Student: How does a nanobody grip a helical surface where greasy methionines and leucines mingle with polar glutamines and glutamates? The target is a helicase associated domain-containing protein from Prevotellaceae.

Target: MTQSERWQMQYGQVMAFIATNHRRPSKYYAEERLLWHWLRRNIKLMSKGELPIERKEKFEALIALDEKYRRVNQFK

Starting nanobody: QVQLQESGGGLVQAGGSLRLSCAASGRARDIAFYGWFRQAPGKEREFVAAVFVVVNYTYNADSVKGRFTISRDNAKNTVSLQMNSLKPEDTAVYYCAAEYPGRGSLGEFEYWGQGTQVTVSS

Backbone model:
């Protein structure tokens, strides 16, 4: 797989995780740690303005989904 | 466990079309994503396309972009690959693959079908 294809697969895996579990992956669960590292790395790239332009819109949608569930979970 | 069974392979002339199907049975309800891969004789298995079930997102490899379309039918637990404008270099065994949410190896699939042969003659 190309680097772009790998990023798209990893994006899809994290999106599916959040949509299914209604939370982001956690570093405290071994089976989630690779997803958590990917998420943290891309958050850092975005905050530095270094996330490639072709990835920005998708990654922002992922962050918005995470924020949506974070707000909902505050009321539980 | 999930079992995957491909169908729809065959012989087709260059420029033609085929539609592959992948039926998922067993524990198919919680599958997070499906993929299609292919392997030509003497080559490494390569990624073709993926669909992410919950978020309805698809992605195609550059080599098939604009020619192949992956889709799913949740009612029947099936995933399809529509292959148009086929070329001799598309000749390969095509594999359906699936994975559950939260699996550790990014970009890897644990569950695979037996494969279906696609042969494109010039």
């Amino acid at each position: 797989m190309t680097q772009s294809e790998r990023w798209q697969m990893q994006y899809g895996q994290v999106m599916a995780f959040i949509a299914t579990n209604h939370r982001r992956p956690s570093k405290y669960y071994a089976e989630e740690r690779l997803l958590w590292h990917w998420l943290r790395r891309n958050i850092k790239l975005m905050s530095k303005g270094e996330l490639p332009i072709e990835r920005k819109e998708k990654f922002e949608a992922l962050i918005a989904l995470d924020e949506k569930y974070r707000r909902v979970n505050q009321f539980k | 466990q999930v079992q995957l069974q491909e169908s729809g392979g065959g012989l087709v002339q260059a420029g033609g079309s085929l539609r592959l199907s992948c039926a998922a049975s067993g524990r198919a309800r919680d599958i997070a994503f499906y993929g299609w891969f292919r392997q030509a004789p003497g080559k490494e298995r390569e990624f073709v396309a993926a669909v992410f079930v919950v978020v309805n997102y698809t992605y195609n490899a550059d080599s098939v972009k604009g020619r192949f379309t992956i889709s799913r039918d949740n009612a029947k637990n099936t995933v399809s690959l529509q292959m148009n404008s086929l070329k001799p270099e598309d000749t390969a065994v095509y594999y359906c693959a699936a994975e559950y949410p939260g699996r550790g190896s990014l970009g890897e699939f644990e569950y695979w079908g037996q494969g279906t042969q696609v042969t494109v003659s010039s």

Tutor: It has to cover the greasy patches while leaving polar groups a partner or access to water. At the start, binder Phe33, Phe47, Ala50, Phe52 and Phe109 gather around target Met9, while CDR3's Leu106 lies against target Leu35 and Trp38. Numbering is sequential along each chain, not by an antibody scheme. All structures and changes in binding here are computed, not measured.

Student: What does Val54→Ser + Ser105→Asn do to the binder?

Tutor: Predicted binding is about the same, so the starting design stays. In CDR2, position 54 trades nonpolar contact with target Ala19 for a hydrogen bond to Thr20, possibly an even exchange. In CDR3, Asn105 only grazes target Leu34, much as serine does.

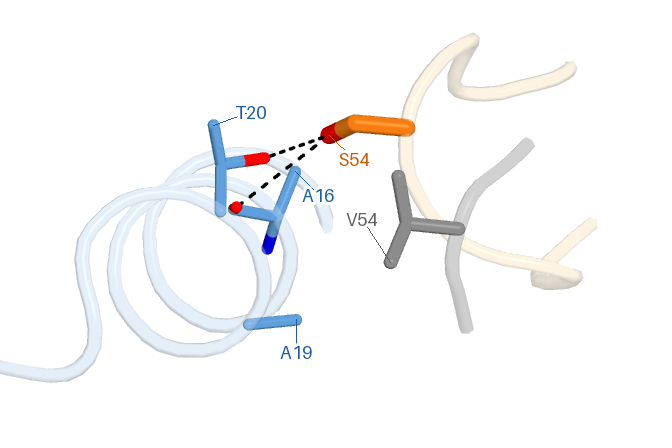
Val54→Ser by target Ala16, Ala19 and Thr20, with the old side chain gray, the new one orange and the target blue. These views use one predicted model apiece and draw its polar contacts as dashes; some don't hold up in repeat predictions, and the text doesn't count them.

Student: And Val54→Ser + Gly102→Tyr?

Tutor: This variant outperforms the start in silico, and both edits carry forward. Ser54 again bonds to target Thr20. Where CDR3's glycine hardly reaches the target, Tyr102 rests against Phe17 and Glu31 and hydrogen-bonds to Asn21. A ring with a hydroxyl plausibly suits that mixed patch, though neither edit is tested alone here.

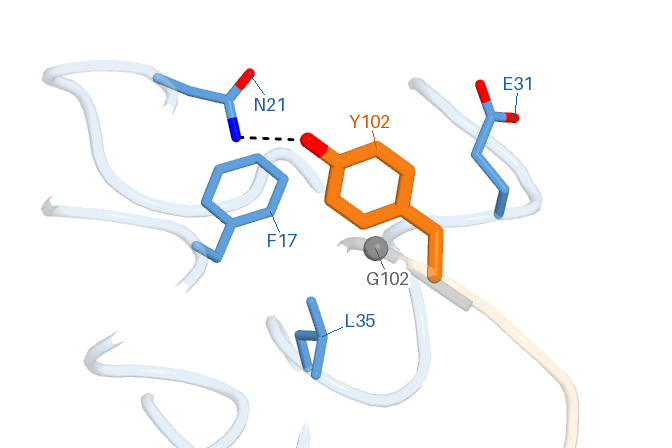
Gly102→Tyr near target Phe17, Asn21, Glu31 and Leu35.

Student: What about Tyr57→Asp + Tyr102→Val?

Tutor: It is predicted to impair binding relative to the best design so far, and has no reliable placement. CDR2's Tyr57 ordinarily bonds to target Gln8 and Lys58 and covers Tyr11 and Gly12. Both replacements are shorter and lack a ring, so lost coverage at either site could be responsible.

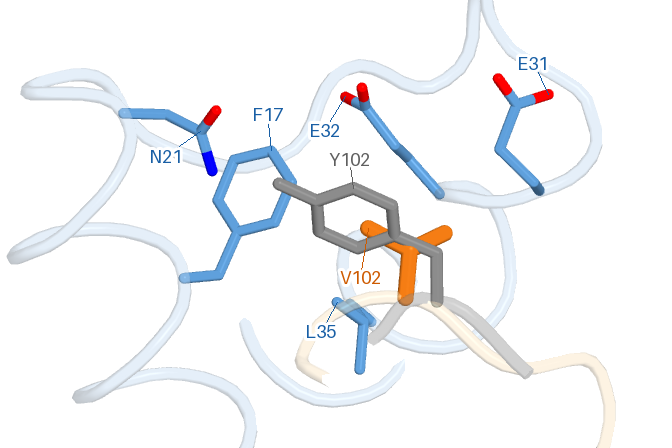
Tyr102→Val near target Phe17, Asn21, Glu31, Glu32 and Leu35.

Student: How does Glu108→Asp fare?

Tutor: It is level by the score and is not kept. Asp108 in CDR3 forms a salt bridge with target Arg6, where glutamate has no stable contact. Perhaps the attraction only repays the cost of shedding water.

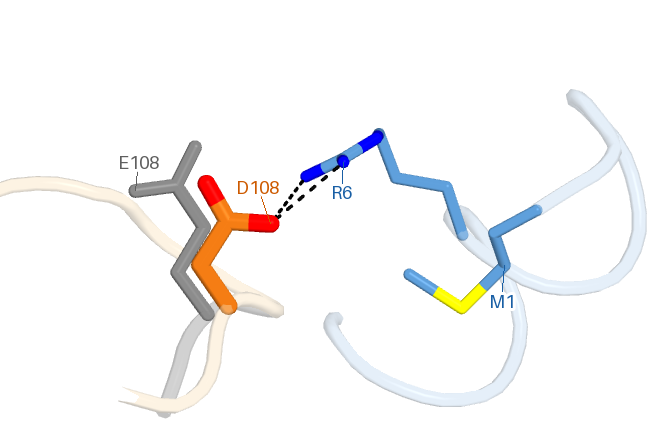
Glu108→Asp near target Met1 and Arg6.

Student: And Ser54→Asn?

Tutor: This edit is expected to enhance affinity, and is kept. The longer amide still bonds to target Thr20. Elsewhere, binder Pro101 gains a backbone hydrogen bond to target Gln13 and Tyr102 reaches Glu32, while Tyr57 loses its bond to Lys58. Asparagine may seat the loops a little differently.

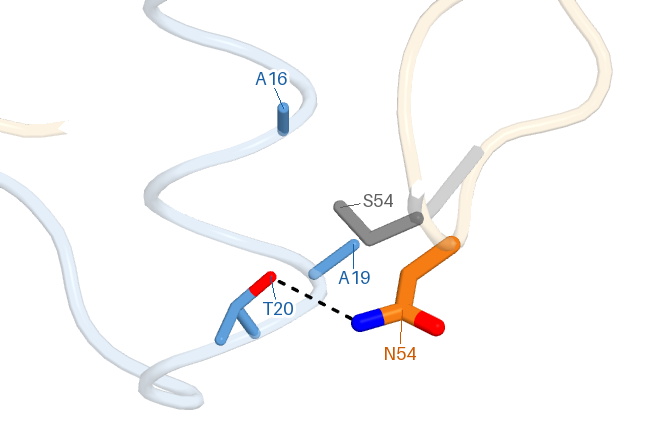
Ser54→Asn beside target Ala16, Ala19 and Thr20.

Student: What happens with Arg103→Gly + Leu106→Val in CDR3?

Tutor: The pair underperforms the Asn54 design in silico. Leu106 spans target Gln10, Gln13, Leu34, Leu35 and Trp38, whereas valine retains only Gln10, and Pro101's backbone bond disappears. Gly103 just brushes Gln13 and Glu31, replacing an arginine with no lasting contact. Lost hydrophobic coverage is a possible cause, but the edits are confounded.

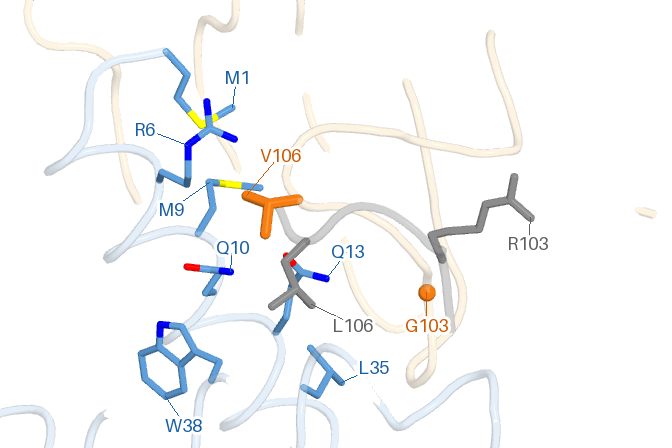
Leu106→Val and Arg103→Gly, with target residues including Gln10, Gln13, Leu35 and Trp38.

Student: And Leu106→Val + Glu108→Asp?

Tutor: Affinity is expected to fall. Val106 shifts toward target Met1, Arg6 and Met9, keeping Gln10 but leaving Leu35 and Trp38. This time it is Glu108 that bridges to Arg6 and aspartate that does not, so that pairing looks fickle. Binder Pro101 and Gly107 lose their backbone bonds to Gln13 while Arg103 gains one, suggesting a displaced loop.

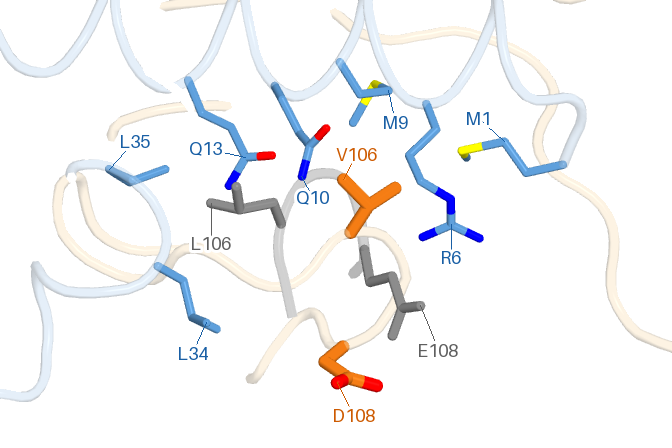
Leu106→Val and Glu108→Asp, with target residues including Met1, Arg6, Met9 and Gln10.

Student: What of Ala32→Gly + Leu106→Val?

Tutor: It roughly ties the best design so far in silico, and is not adopted. Position 32, in CDR1, skims target Ala16 either way. Val106 again holds only Gln10, and Pro101's bond is lost. The contacts don't explain the tie, which shows that valine need not always bring a net penalty.

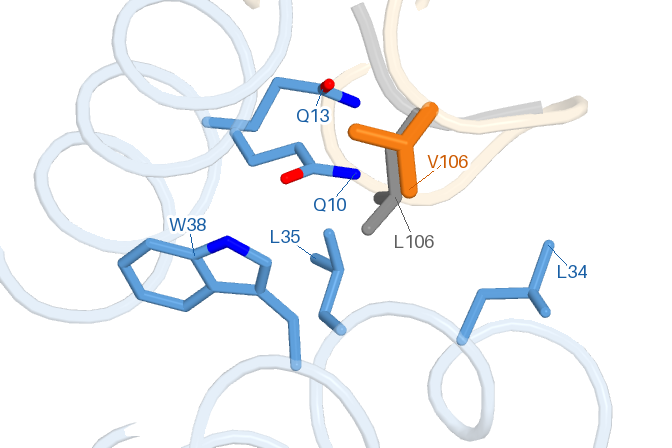
Leu106→Val near target Gln10, Gln13, Leu34, Leu35 and Trp38.

Student: How about Asn54→Ser + Gly104→Thr?

Tutor: That is inferior by the score. Ser54 bonds to target Thr20 and Ala16's backbone, binder Val55 meets Ala16, and Tyr57 regains its bond to Lys58. However, the Pro101 bond to Gln13 and the Tyr102 contact with Glu32 vanish. CDR3's position 104 grazes Leu34 either way. The result fits the earlier preference for Asn54: extra hydrogen bonds need not help.

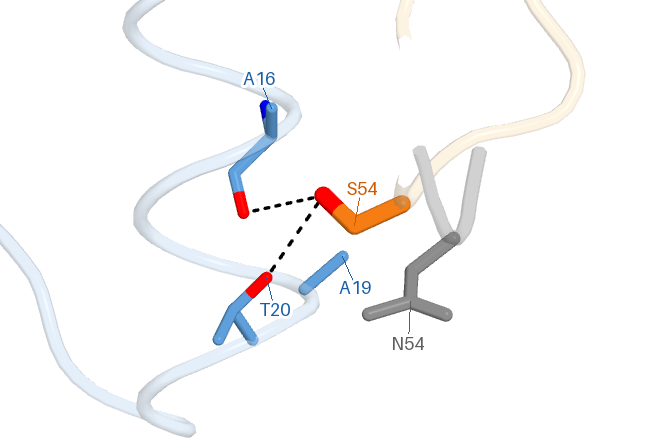
Asn54→Ser beside target Ala16, Ala19 and Thr20.

Student: What does Tyr100→Pro do?

Tutor: It is predicted to impair binding. Neither residue has a consistent target contact, so the interface offers no explanation. Proline restricts the backbone and lacks an amide hydrogen, which might disturb CDR3's shape.

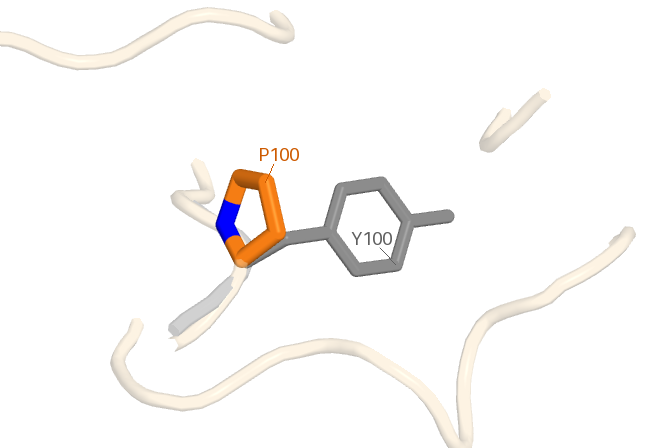
Tyr100→Pro, with no target residue close enough to draw.

Student: And Arg103→Gly alone?

Tutor: It is superior by the score and carries forward. Glycine only brushes target Gln13 and Leu34, so direct contact explains little; flexibility or the removal of a bulky charge may help. This also points to Val106 as the liability when these edits are paired.

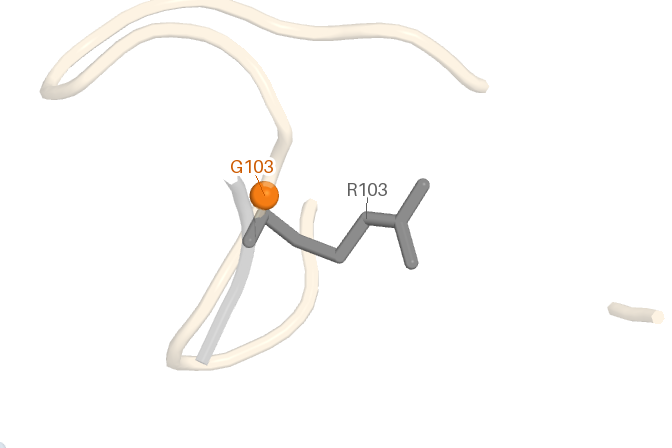
Arg103→Gly, with no target residue close enough to draw.

Student: What about Glu99→Leu?

Tutor: It is expected to reduce affinity sharply relative to the Gly103 design. The CDR3 glutamate has no steady target partner. Leucine presses against target Gln13, and binder Phe52 loses its contact there. A greasy side chain may crowd this polar residue, or glutamate may support the loop.

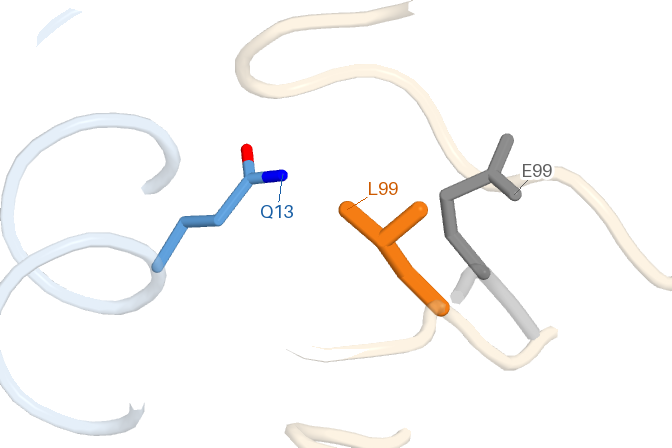
Glu99→Leu beside target Gln13.

Student: And Ala50→Tyr + Tyr57→Gln in CDR2?

Tutor: The variant underperforms badly in silico, and its position on the target is uncertain. Ala50 sits against target Met9, where tyrosine may not fit. Glutamine can hydrogen-bond, but lacks the ring that Tyr57 lays over target Tyr11, Gly12 and Lys58. Either edit could be the cause.

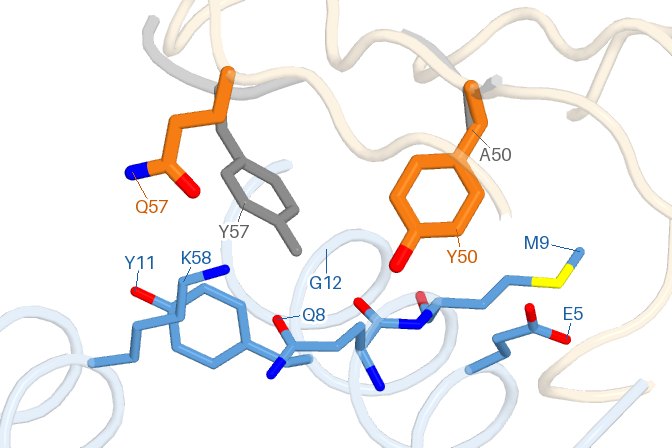
Tyr57→Gln and Ala50→Tyr near target Glu5, Gln8, Met9, Tyr11, Gly12 and Lys58.

Student: How does Phe52→Met + Tyr102→Leu do?

Tutor: It is far inferior by the score, with no dependable model of the complex. CDR2's Phe52 normally covers target Met9, Gly12 and Gln13, and Tyr102 covers Phe17, Glu31 and Glu32. The replacements are hydrophobic, so flat aromatic shape may matter, particularly over a glycine, though their effects cannot be separated.

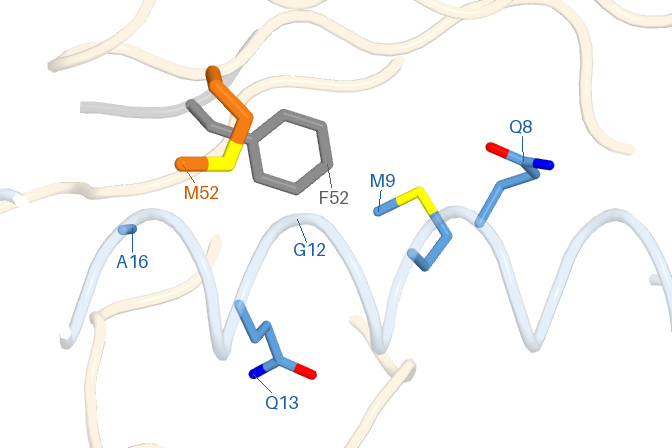
Phe52→Met near target Gln8, Met9, Gly12, Gln13 and Ala16.

Student: What about Gly104→Thr + Ser105→Asn?

Tutor: Together they are predicted to improve binding, and both are kept. The contacts don't say why: position 104 still grazes target Leu34, and 105 has no firm partner before or after. They might steady CDR3. Each appears earlier in a pair that brings no gain, so neither earns individual credit.

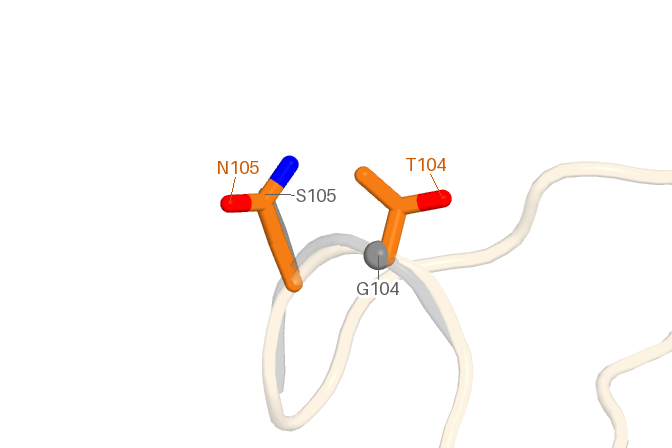
Gly104→Thr and Ser105→Asn, with no target residue close enough to draw.

Student: And Asn54→Ser + Leu106→Val?

Tutor: A large drop in affinity is expected, and the binder cannot be placed with confidence. Asn54 bonds to target Thr20, while Leu106 bonds through the backbone to Gln10 and lies against Gln10, Gln13, Leu35 and Trp38. Shortening both may loosen CDR2 and CDR3 together.

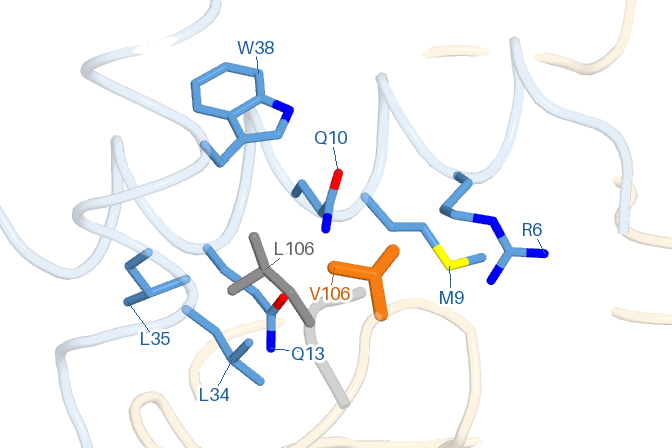
Leu106→Val near target Arg6, Met9, Gln10, Gln13, Leu34, Leu35 and Trp38.

Student: Which design is best overall?

Tutor: The one with Val54→Asn + Gly102→Tyr + Arg103→Gly + Gly104→Thr + Ser105→Asn. It far outperforms the start in silico, and its interface is modelled with confidence.

Final nanobody: QVQLQESGGGLVQAGGSLRLSCAASGRARDIAFYGWFRQAPGKEREFVAAVFVNVNYTYNADSVKGRFTISRDNAKNTVSLQMNSLKPEDTAVYYCAAEYPYGTNLGEFEYWGQGTQVTVSS

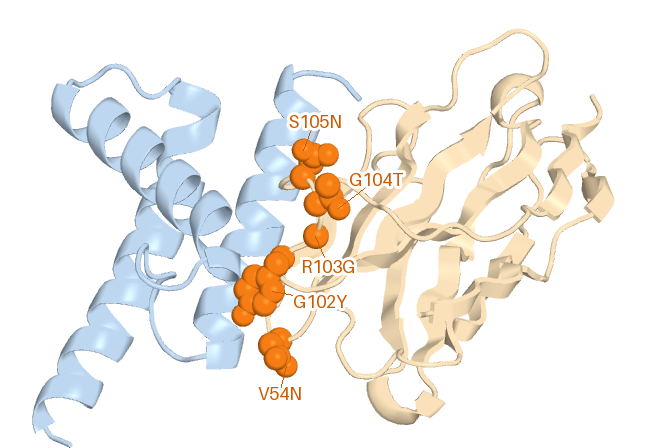
The whole final complex, with the target pale blue, the binder pale orange and side chains that differ from the start as orange spheres.

Student: So what does this target want from a binder?

Tutor: The predictions favor a largely aromatic face around target Met9, supplied by binder Phe47, Phe52, Tyr59 and Phe109, with small Ala50 among them. They favor Tyr57 over target Tyr11 and Gly12, Tyr102 against Phe17, and leucine's reach at 106 toward Leu35 and Trp38, although evidence for these side chains comes from paired edits or contacts alone.

For polar partners, they favor Asn54 at target Thr20 and the backbone of binder Pro101 and Gly107 at Gln13. Gly103 and the Thr104 and Asn105 pair are preferred despite little contact.

They argue against leucine at 99, proline at 100 and, less firmly, bulk at 50, losing the rings at 52, 57 and 102, or shortening Leu106. A salt bridge to target Arg6 shows no clear predicted benefit.